Reshaping a nanobody loop against a MoaD/ThiS family protein

The target is a protein of the MoaD/ThiS family, small ubiquitin-like proteins that typically carry sulfur in cofactor biosynthesis. The sequence used here may be one domain of it.

Target sequence: MSNVSVKVLLFATFRKKYGSKELTIECDGTLKGLIESASRILGGEFYSDVYNSERGMVRDDLIFTVNGRNIKDLKGDIELKDGDVVAIFPPLAGGINSSKLIEV

The binder is a nanobody, a single antibody domain that reaches its target mainly through three loops, CDR1, CDR2 and CDR3. Its residues are numbered sequentially along the chain shown, not by an antibody scheme.

Starting nanobody sequence: EVQLLESGGGLVQPGGSLRLSCAASGRTFSLILMGWFRQAPGKGREFVATIIVGDGSAYYGDSVKGRFTISRDNSKNTAYLQMNSLRAEDTAVYYCAAISEDADSEDPDDIYAYWGQGTQVTVSS

The site is greasy at its center and charged around it. Target strands present Leu9, Phe11, Ile63 and Phe89, while Arg15, Lys16 and Lys21 form a basic patch and Asp73 adds a negative charge elsewhere. In the starting model, the nanobody's Ile32, Leu33 and Ile99 cover the greasy center, CDR2 lies along target Asn70, and CDR3 reaches the basic patch. Structures and outcomes alike come from a structure prediction model's view of the interface; no experiment has confirmed them.

The first candidate carries Tyr59Pro/Tyr112Leu. Tyr59, in CDR2, packs against target Ile63 and hydrogen-bonds to target Asn70; Tyr112, late in CDR3, has no steady contact with the target. The pair is predicted to be strongly harmful, and the starting design remains the baseline. The model no longer places either new residue with confidence. A likely factor is that proline has neither the aromatic ring nor the hydroxyl of Tyr59.

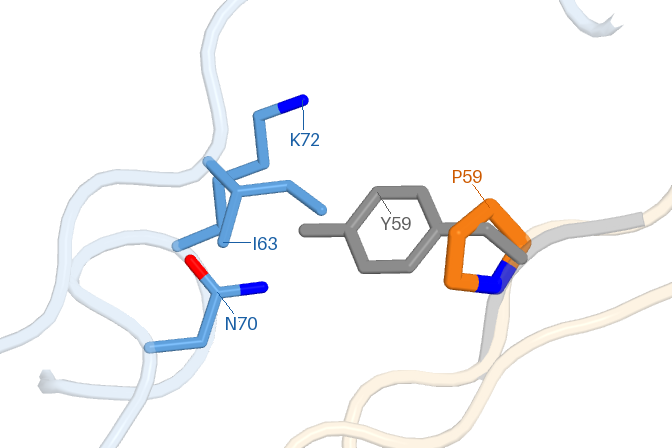
Tyr59Pro laid onto the earlier design's pose, with the old side chain in gray, the new one in orange and target Ile63, Asn70 and Lys72 in blue. The close-ups each come from a single predicted structure, whose polar contacts are dashed; the text follows the consensus of the predictions, so the two can differ.

Next comes Asp104Ser/Asp110Phe, both in CDR3. Asp104 forms salt bridges with target Arg15 and Lys21, and Asp110 touches target Ser99 and hydrogen-bonds to its backbone. Binding is predicted to weaken greatly, so neither swap is kept. No reliable placement emerges for the new side chains. Serine carries no charge to offer the two basic residues, which probably contributes.

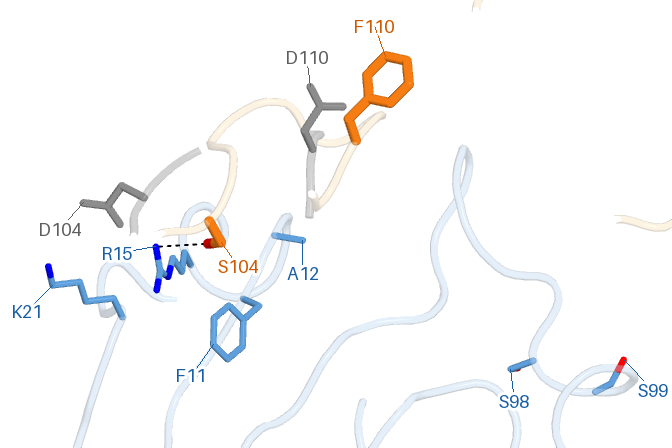
Asp104Ser/Asp110Phe beside target Phe11, Ala12, Arg15, Lys21, Ser98 and Ser99.

Glu101Tyr/Ile111Tyr places two tyrosines in CDR3. Glu101 rests on target Leu9, while Ile111 packs among target Ala12, Phe89, Leu92 and Leu101. This candidate is predicted to strengthen binding by a large margin, and both swaps enter the baseline. Tyr101 now covers target Leu9 and Val85 and hydrogen-bonds to the backbone of Gly68. Tyr111 keeps Ala12, Phe89 and Leu92, gives up Leu101, and gains Pro90 along with a hydrogen bond to its backbone. Tyrosine's mix of aromatic surface and polar hydroxyl plausibly suits both places, though the pair doesn't show how much each contributes.

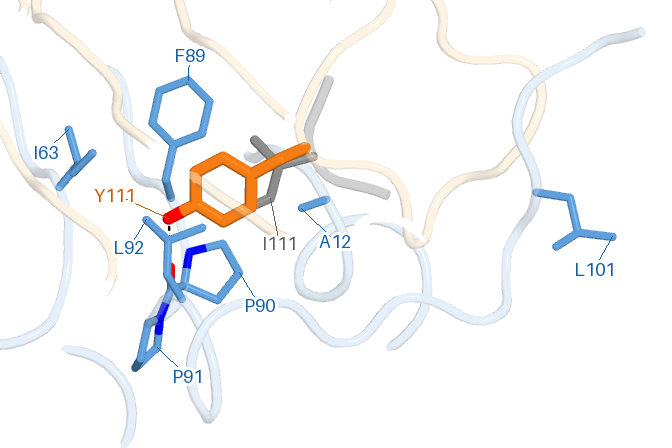
Ile111Tyr among target Ala12, Ile63, Phe89, Pro90, Pro91, Leu92 and Leu101.

With those tyrosines in place, Ile99Tyr/Tyr111Ile tries an aromatic residue at one CDR3 position and removes one at another. Ile99 sits against target Phe11 and Phe89; Tyr111 has the contacts just described. The combination is predicted to be strongly harmful, and the baseline stands. Neither residue settles into a dependable position, so the contacts can't say which swap matters more. Isoleucine does lack the hydroxyl that Tyr111 uses at Pro90.

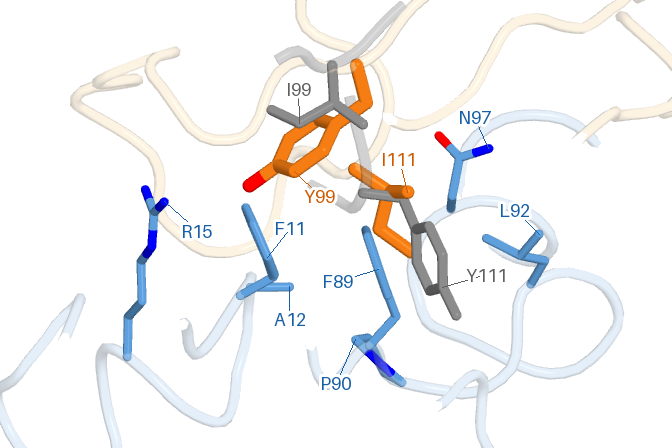
Ile99Tyr/Tyr111Ile with target Phe11, Ala12, Arg15, Phe89, Pro90, Leu92 and Asn97.

Pro108Phe/Tyr111Ile again returns isoleucine to position 111, this time with a change at Pro108, which shares a backbone-to-backbone hydrogen bond with target Thr13 and packs on Lys16. The prediction is a plain weakening, and the baseline doesn't change. Phe108 keeps the backbone bond and adds contact with Arg15, but Ile111 retains only Ala12 and Phe89. The loss of tyrosine's polar and packing contacts at Pro90 is a reasonable suspect.

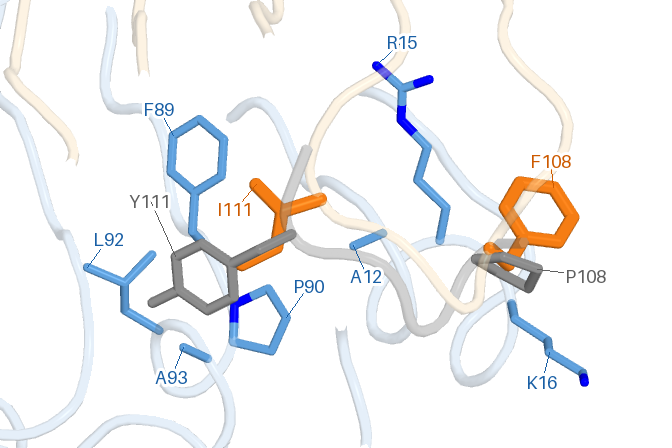
Pro108Phe/Tyr111Ile near target Ala12, Arg15, Lys16, Phe89, Pro90, Leu92 and Ala93.

The candidate Leu33Met/Ile99Arg changes two residues over the greasy center: Leu33 of CDR1 touches target Ile63 and Phe89, and Ile99 touches Phe11 and Phe89. It is predicted to be harmful, and by a wide margin; both swaps are dropped. Met33 and Arg99 reach the same target residues as before, yet Arg99 now lies close to target Arg15. Two positive charges repel, which may explain much of the loss.

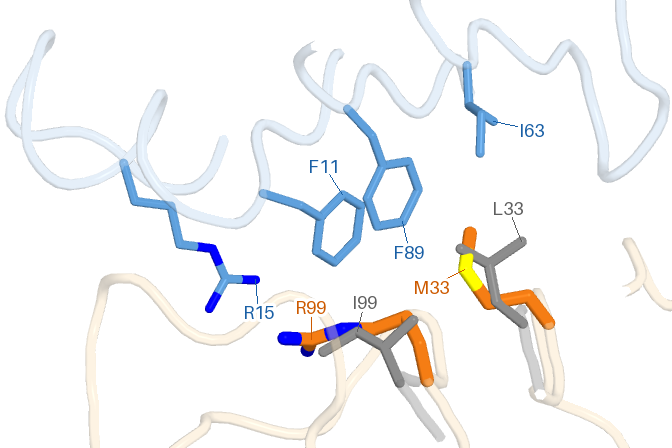
Leu33Met/Ile99Arg over target Phe11, Arg15, Ile63 and Phe89.

In Pro108Phe/Tyr111Phe, Tyr111 loses only its hydroxyl, while Pro108 again gives way to phenylalanine. Pro108 still holds Thr13 and Lys16, and Tyr111 still covers Ala12, Phe89, Pro90 and Leu92. Binding is predicted to weaken plainly, leaving the baseline as it was. Phe111 keeps all its packing but not the hydrogen bond to Pro90, and Phe108 packs on Arg15 and Lys16 without the backbone bond to Thr13. Lost polar contacts likely matter, though the two swaps can't be separated.

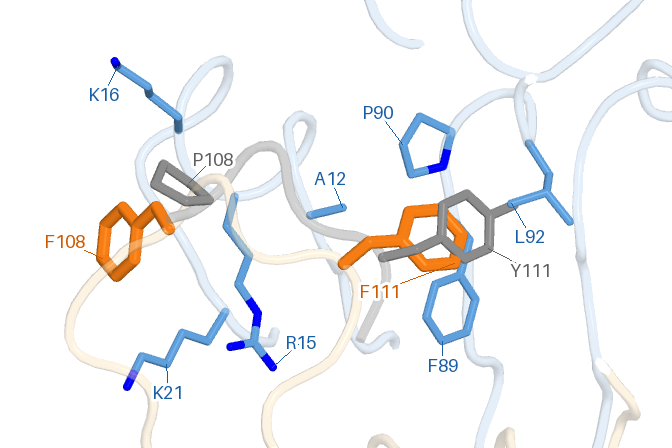
Pro108Phe/Tyr111Phe near target Ala12, Arg15, Lys16, Lys21, Phe89, Pro90 and Leu92.

Tyr59Asn/Tyr101Trp alters one tyrosine in CDR2 and one in CDR3. Tyr59 contacts target Ile63 and Asn70; Tyr101 contacts Leu9 and Val85 and bonds to the backbone of Gly68. The outcome is predicted to be strongly harmful, so both tyrosines stay. The model finds no trustworthy position for either replacement. Asparagine is polar but has no aromatic ring to lay against Ile63, a probable part of the problem.

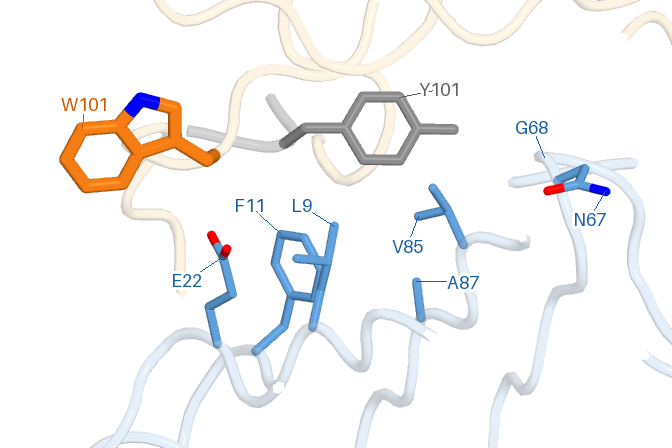
Tyr101Trp near target Leu9, Phe11, Glu22, Asn67, Gly68, Val85 and Ala87.

Ile99Thr/Tyr111Trp pairs a smaller side chain with a larger one. Ile99 packs on target Phe11 and Phe89, and Tyr111 covers Ala12, Phe89, Pro90 and Leu92. Despite the added bulk, this is predicted to weaken binding greatly, and it is set aside. Trp111 keeps that packing and adds Ile63 and Ile96, but loses the hydrogen bond to Pro90; Thr99 touches only Phe89. Threonine's smaller, more polar side chain may suit the greasy center poorly.

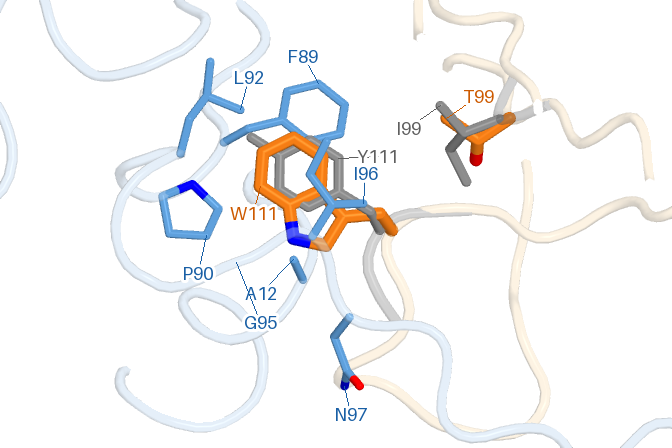
Ile99Thr/Tyr111Trp with target Ala12, Phe89, Pro90, Leu92, Gly95, Ile96 and Asn97.

In Pro108Asp/Tyr112Phe, the first residue to change holds Thr13 through its backbone and packs on Lys16; the second makes no steady contact. The pair is predicted to be helpful, a plain gain, and both swaps join the baseline. Asp108 packs on Arg15 instead, without the earlier bond to Thr13, and Phe112 still touches nothing steadily. A polar side chain may suit this charged patch better than proline, but the contacts explain the gain only in part.

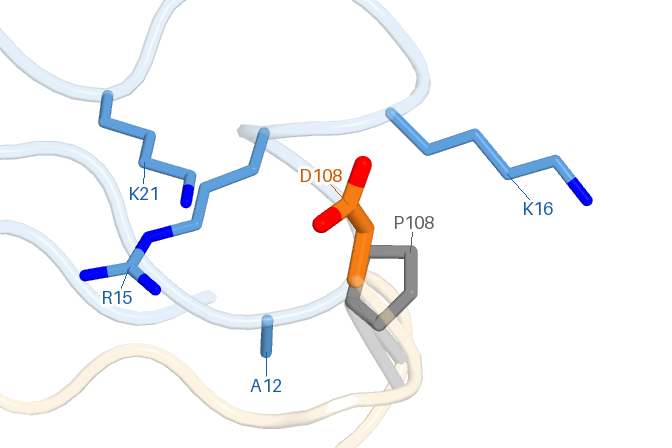
Pro108Asp beside target Ala12, Arg15, Lys16 and Lys21.

Ile32Leu/Ile52Ala moves to the other loops. Ile32 in CDR1 packs on target Phe11 and Phe89, and Ile52 in CDR2 on Ile63, Thr65 and Asn70. The change is predicted to be strongly harmful, and the isoleucines remain. Neither replacement can be placed confidently. Alanine is much smaller than isoleucine and probably leaves part of the surface uncovered.

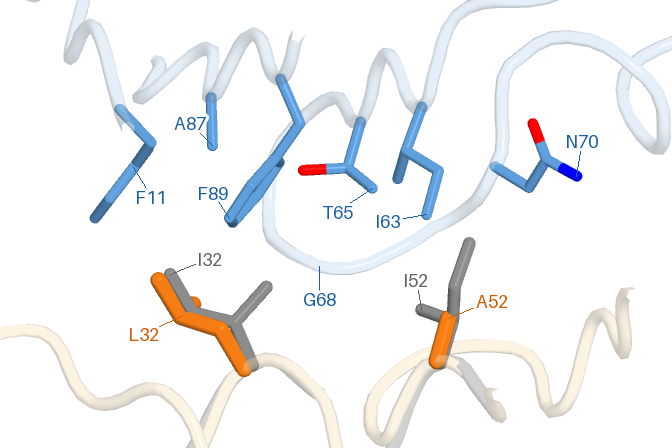
Ile32Leu/Ile52Ala laid onto the earlier design's pose, near target Phe11, Ile63, Thr65, Gly68, Asn70, Ala87 and Phe89.

Asp107Ser/Asp108Tyr removes two negative charges from CDR3. Asp107 only grazes target Ser99, while Asp108 packs on Arg15. The candidate is predicted to be harmless, with binding about level, and the baseline is retained. Tyr108 packs on Arg15 and Lys16 and hydrogen-bonds to the backbone of Ser20, whereas the binder's Glu106 and Asp109 lose their salt bridges to Lys100 and Lys16. These gains and losses may roughly cancel.

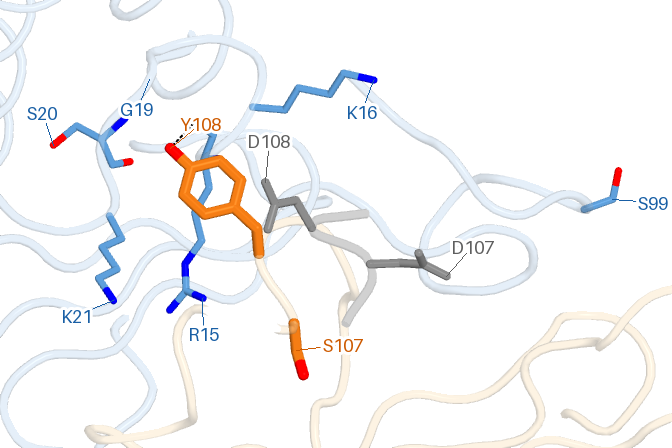
Asp107Ser/Asp108Tyr near target Arg15, Lys16, Gly19, Ser20, Lys21 and Ser99.

Asp104Glu/Asp108Ser lengthens one acid and shortens another side chain to a neutral one. Asp104 now forms its salt bridge with target Lys21 alone, and Asp108 packs on Arg15. Little change is predicted: the pair looks harmless, and the baseline carries on unaltered. Glu104 preserves the salt bridge, as its matching charge would suggest. Ser108 has only slight contact with Ala12 and Arg15, and the Glu106 and Asp109 salt bridges are again absent.

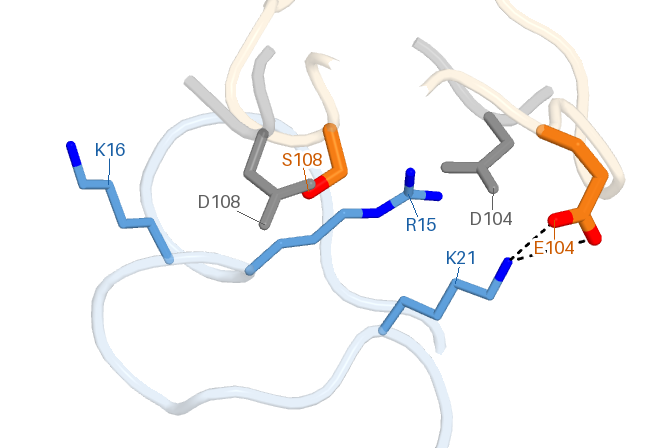
Asp104Glu/Asp108Ser facing target Arg15, Lys16 and Lys21.

Ser57Val/Tyr111His tests CDR2 and CDR3 together. Ser57 packs on target Asn70 and hydrogen-bonds to it and to Asp73; Tyr111 covers Ala12, Phe89, Pro90, Leu92 and Ile96 and bonds to the backbone of Pro90. Predicted binding falls sharply, and neither swap is adopted. Both new side chains lack a confident placement. Valine can't replace serine's side-chain hydrogen bonds, a likely contributor.

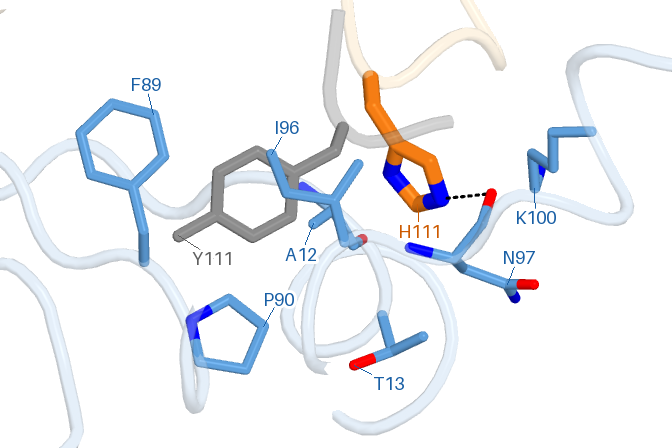
Tyr111His among target Ala12, Thr13, Phe89, Pro90, Ile96, Asn97 and Lys100.

Ser57Asp/Tyr101Trp revisits two positions. Ser57 has the bonds to Asn70 and Asp73 just noted, and Tyr101 contacts Leu9, Val85 and the backbone of Gly68. The effect is predicted to be harmful, plainly though not drastically, so the baseline holds. Asp57 still bonds to Asn70 but sits near the like-charged Asp73, where repulsion is expected. Trp101 keeps only Leu9, so either swap could be responsible.

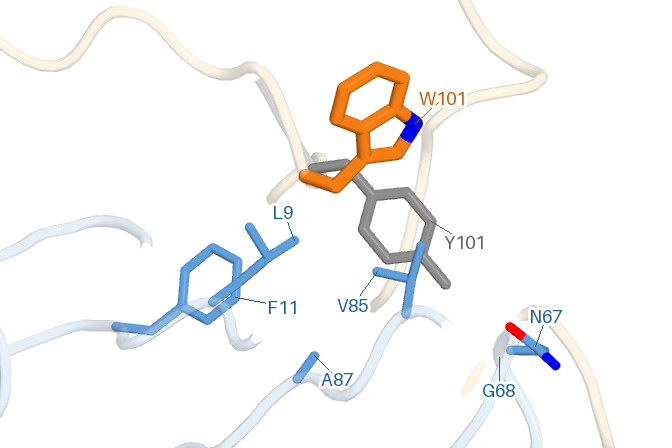
Tyr101Trp beside target Leu9, Phe11, Asn67, Gly68, Val85 and Ala87.

Asp108Pro/Tyr111Ile restores two starting residues. Asp108 packs on Arg15, and Tyr111 spans the stretch from Ala12 to Ile96 with its bond at Pro90. Together they are predicted to weaken binding plainly, and neither is carried forward. Pro108 regains its backbone bond to Thr13 and its contact with Lys16, but Ile111 touches only Phe89. That shrunken contact is a plausible cause.

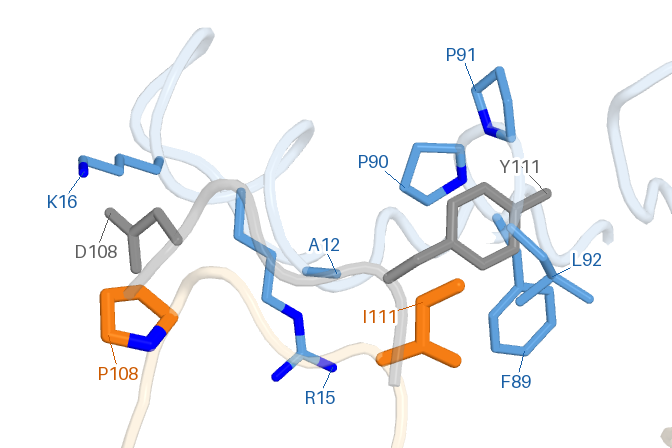
Asp108Pro/Tyr111Ile near target Ala12, Arg15, Lys16, Phe89, Pro90, Pro91 and Leu92.

The best design overall is therefore the start plus Glu101Tyr, Ile111Tyr, Pro108Asp and Tyr112Phe, with a large predicted improvement.

Final nanobody sequence: EVQLLESGGGLVQPGGSLRLSCAASGRTFSLILMGWFRQAPGKGREFVATIIVGDGSAYYGDSVKGRFTISRDNSKNTAYLQMNSLRAEDTAVYYCAAISYDADSEDDDDYFAYWGQGTQVTVSS

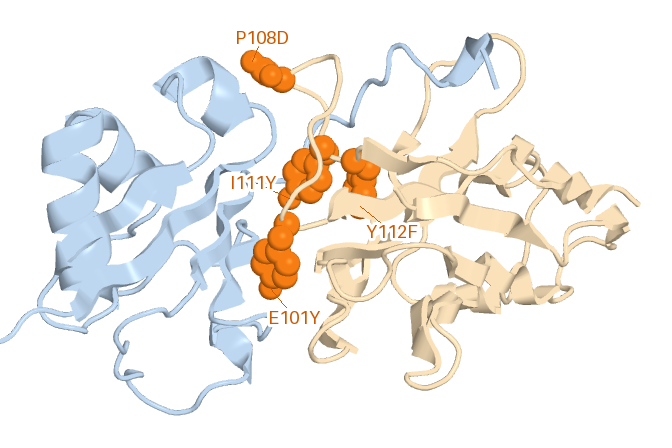
The whole final complex, with the target in pale blue, the binder in pale orange and the side chains that differ from the start as orange spheres.

What this target wants, as far as the predictions go, is a greasy center with polar contacts around it. Binder Ile32, Leu33, Ile52 and Ile99 cover target Phe11, Ile63 and Phe89. Position 99 favors isoleucine: tyrosine, arginine and threonine all did worse, each alongside another swap. Positions 101 and 111 favor tyrosine, which joins aromatic packing to a hydrogen bond. Tryptophan did worse at 101, as did isoleucine, phenylalanine, tryptophan and histidine at 111, though never as lone changes.

In CDR2, the predictions favor Tyr59 for packing plus a hydrogen bond, and Ser57 as a small polar partner for target Asn70 and Asp73. Near the basic patch, position 104 favors an acid, and aspartate and glutamate both appear suitable. Position 108 seems to prefer polar residues: aspartate, tyrosine and serine came out about level, while proline and phenylalanine appeared in weaker candidates. The things to avoid are a positive charge near target Arg15, an added negative charge near target Asp73, and small or polar replacements over the greasy center. Because every candidate changed two residues, each of these preferences remains an inference.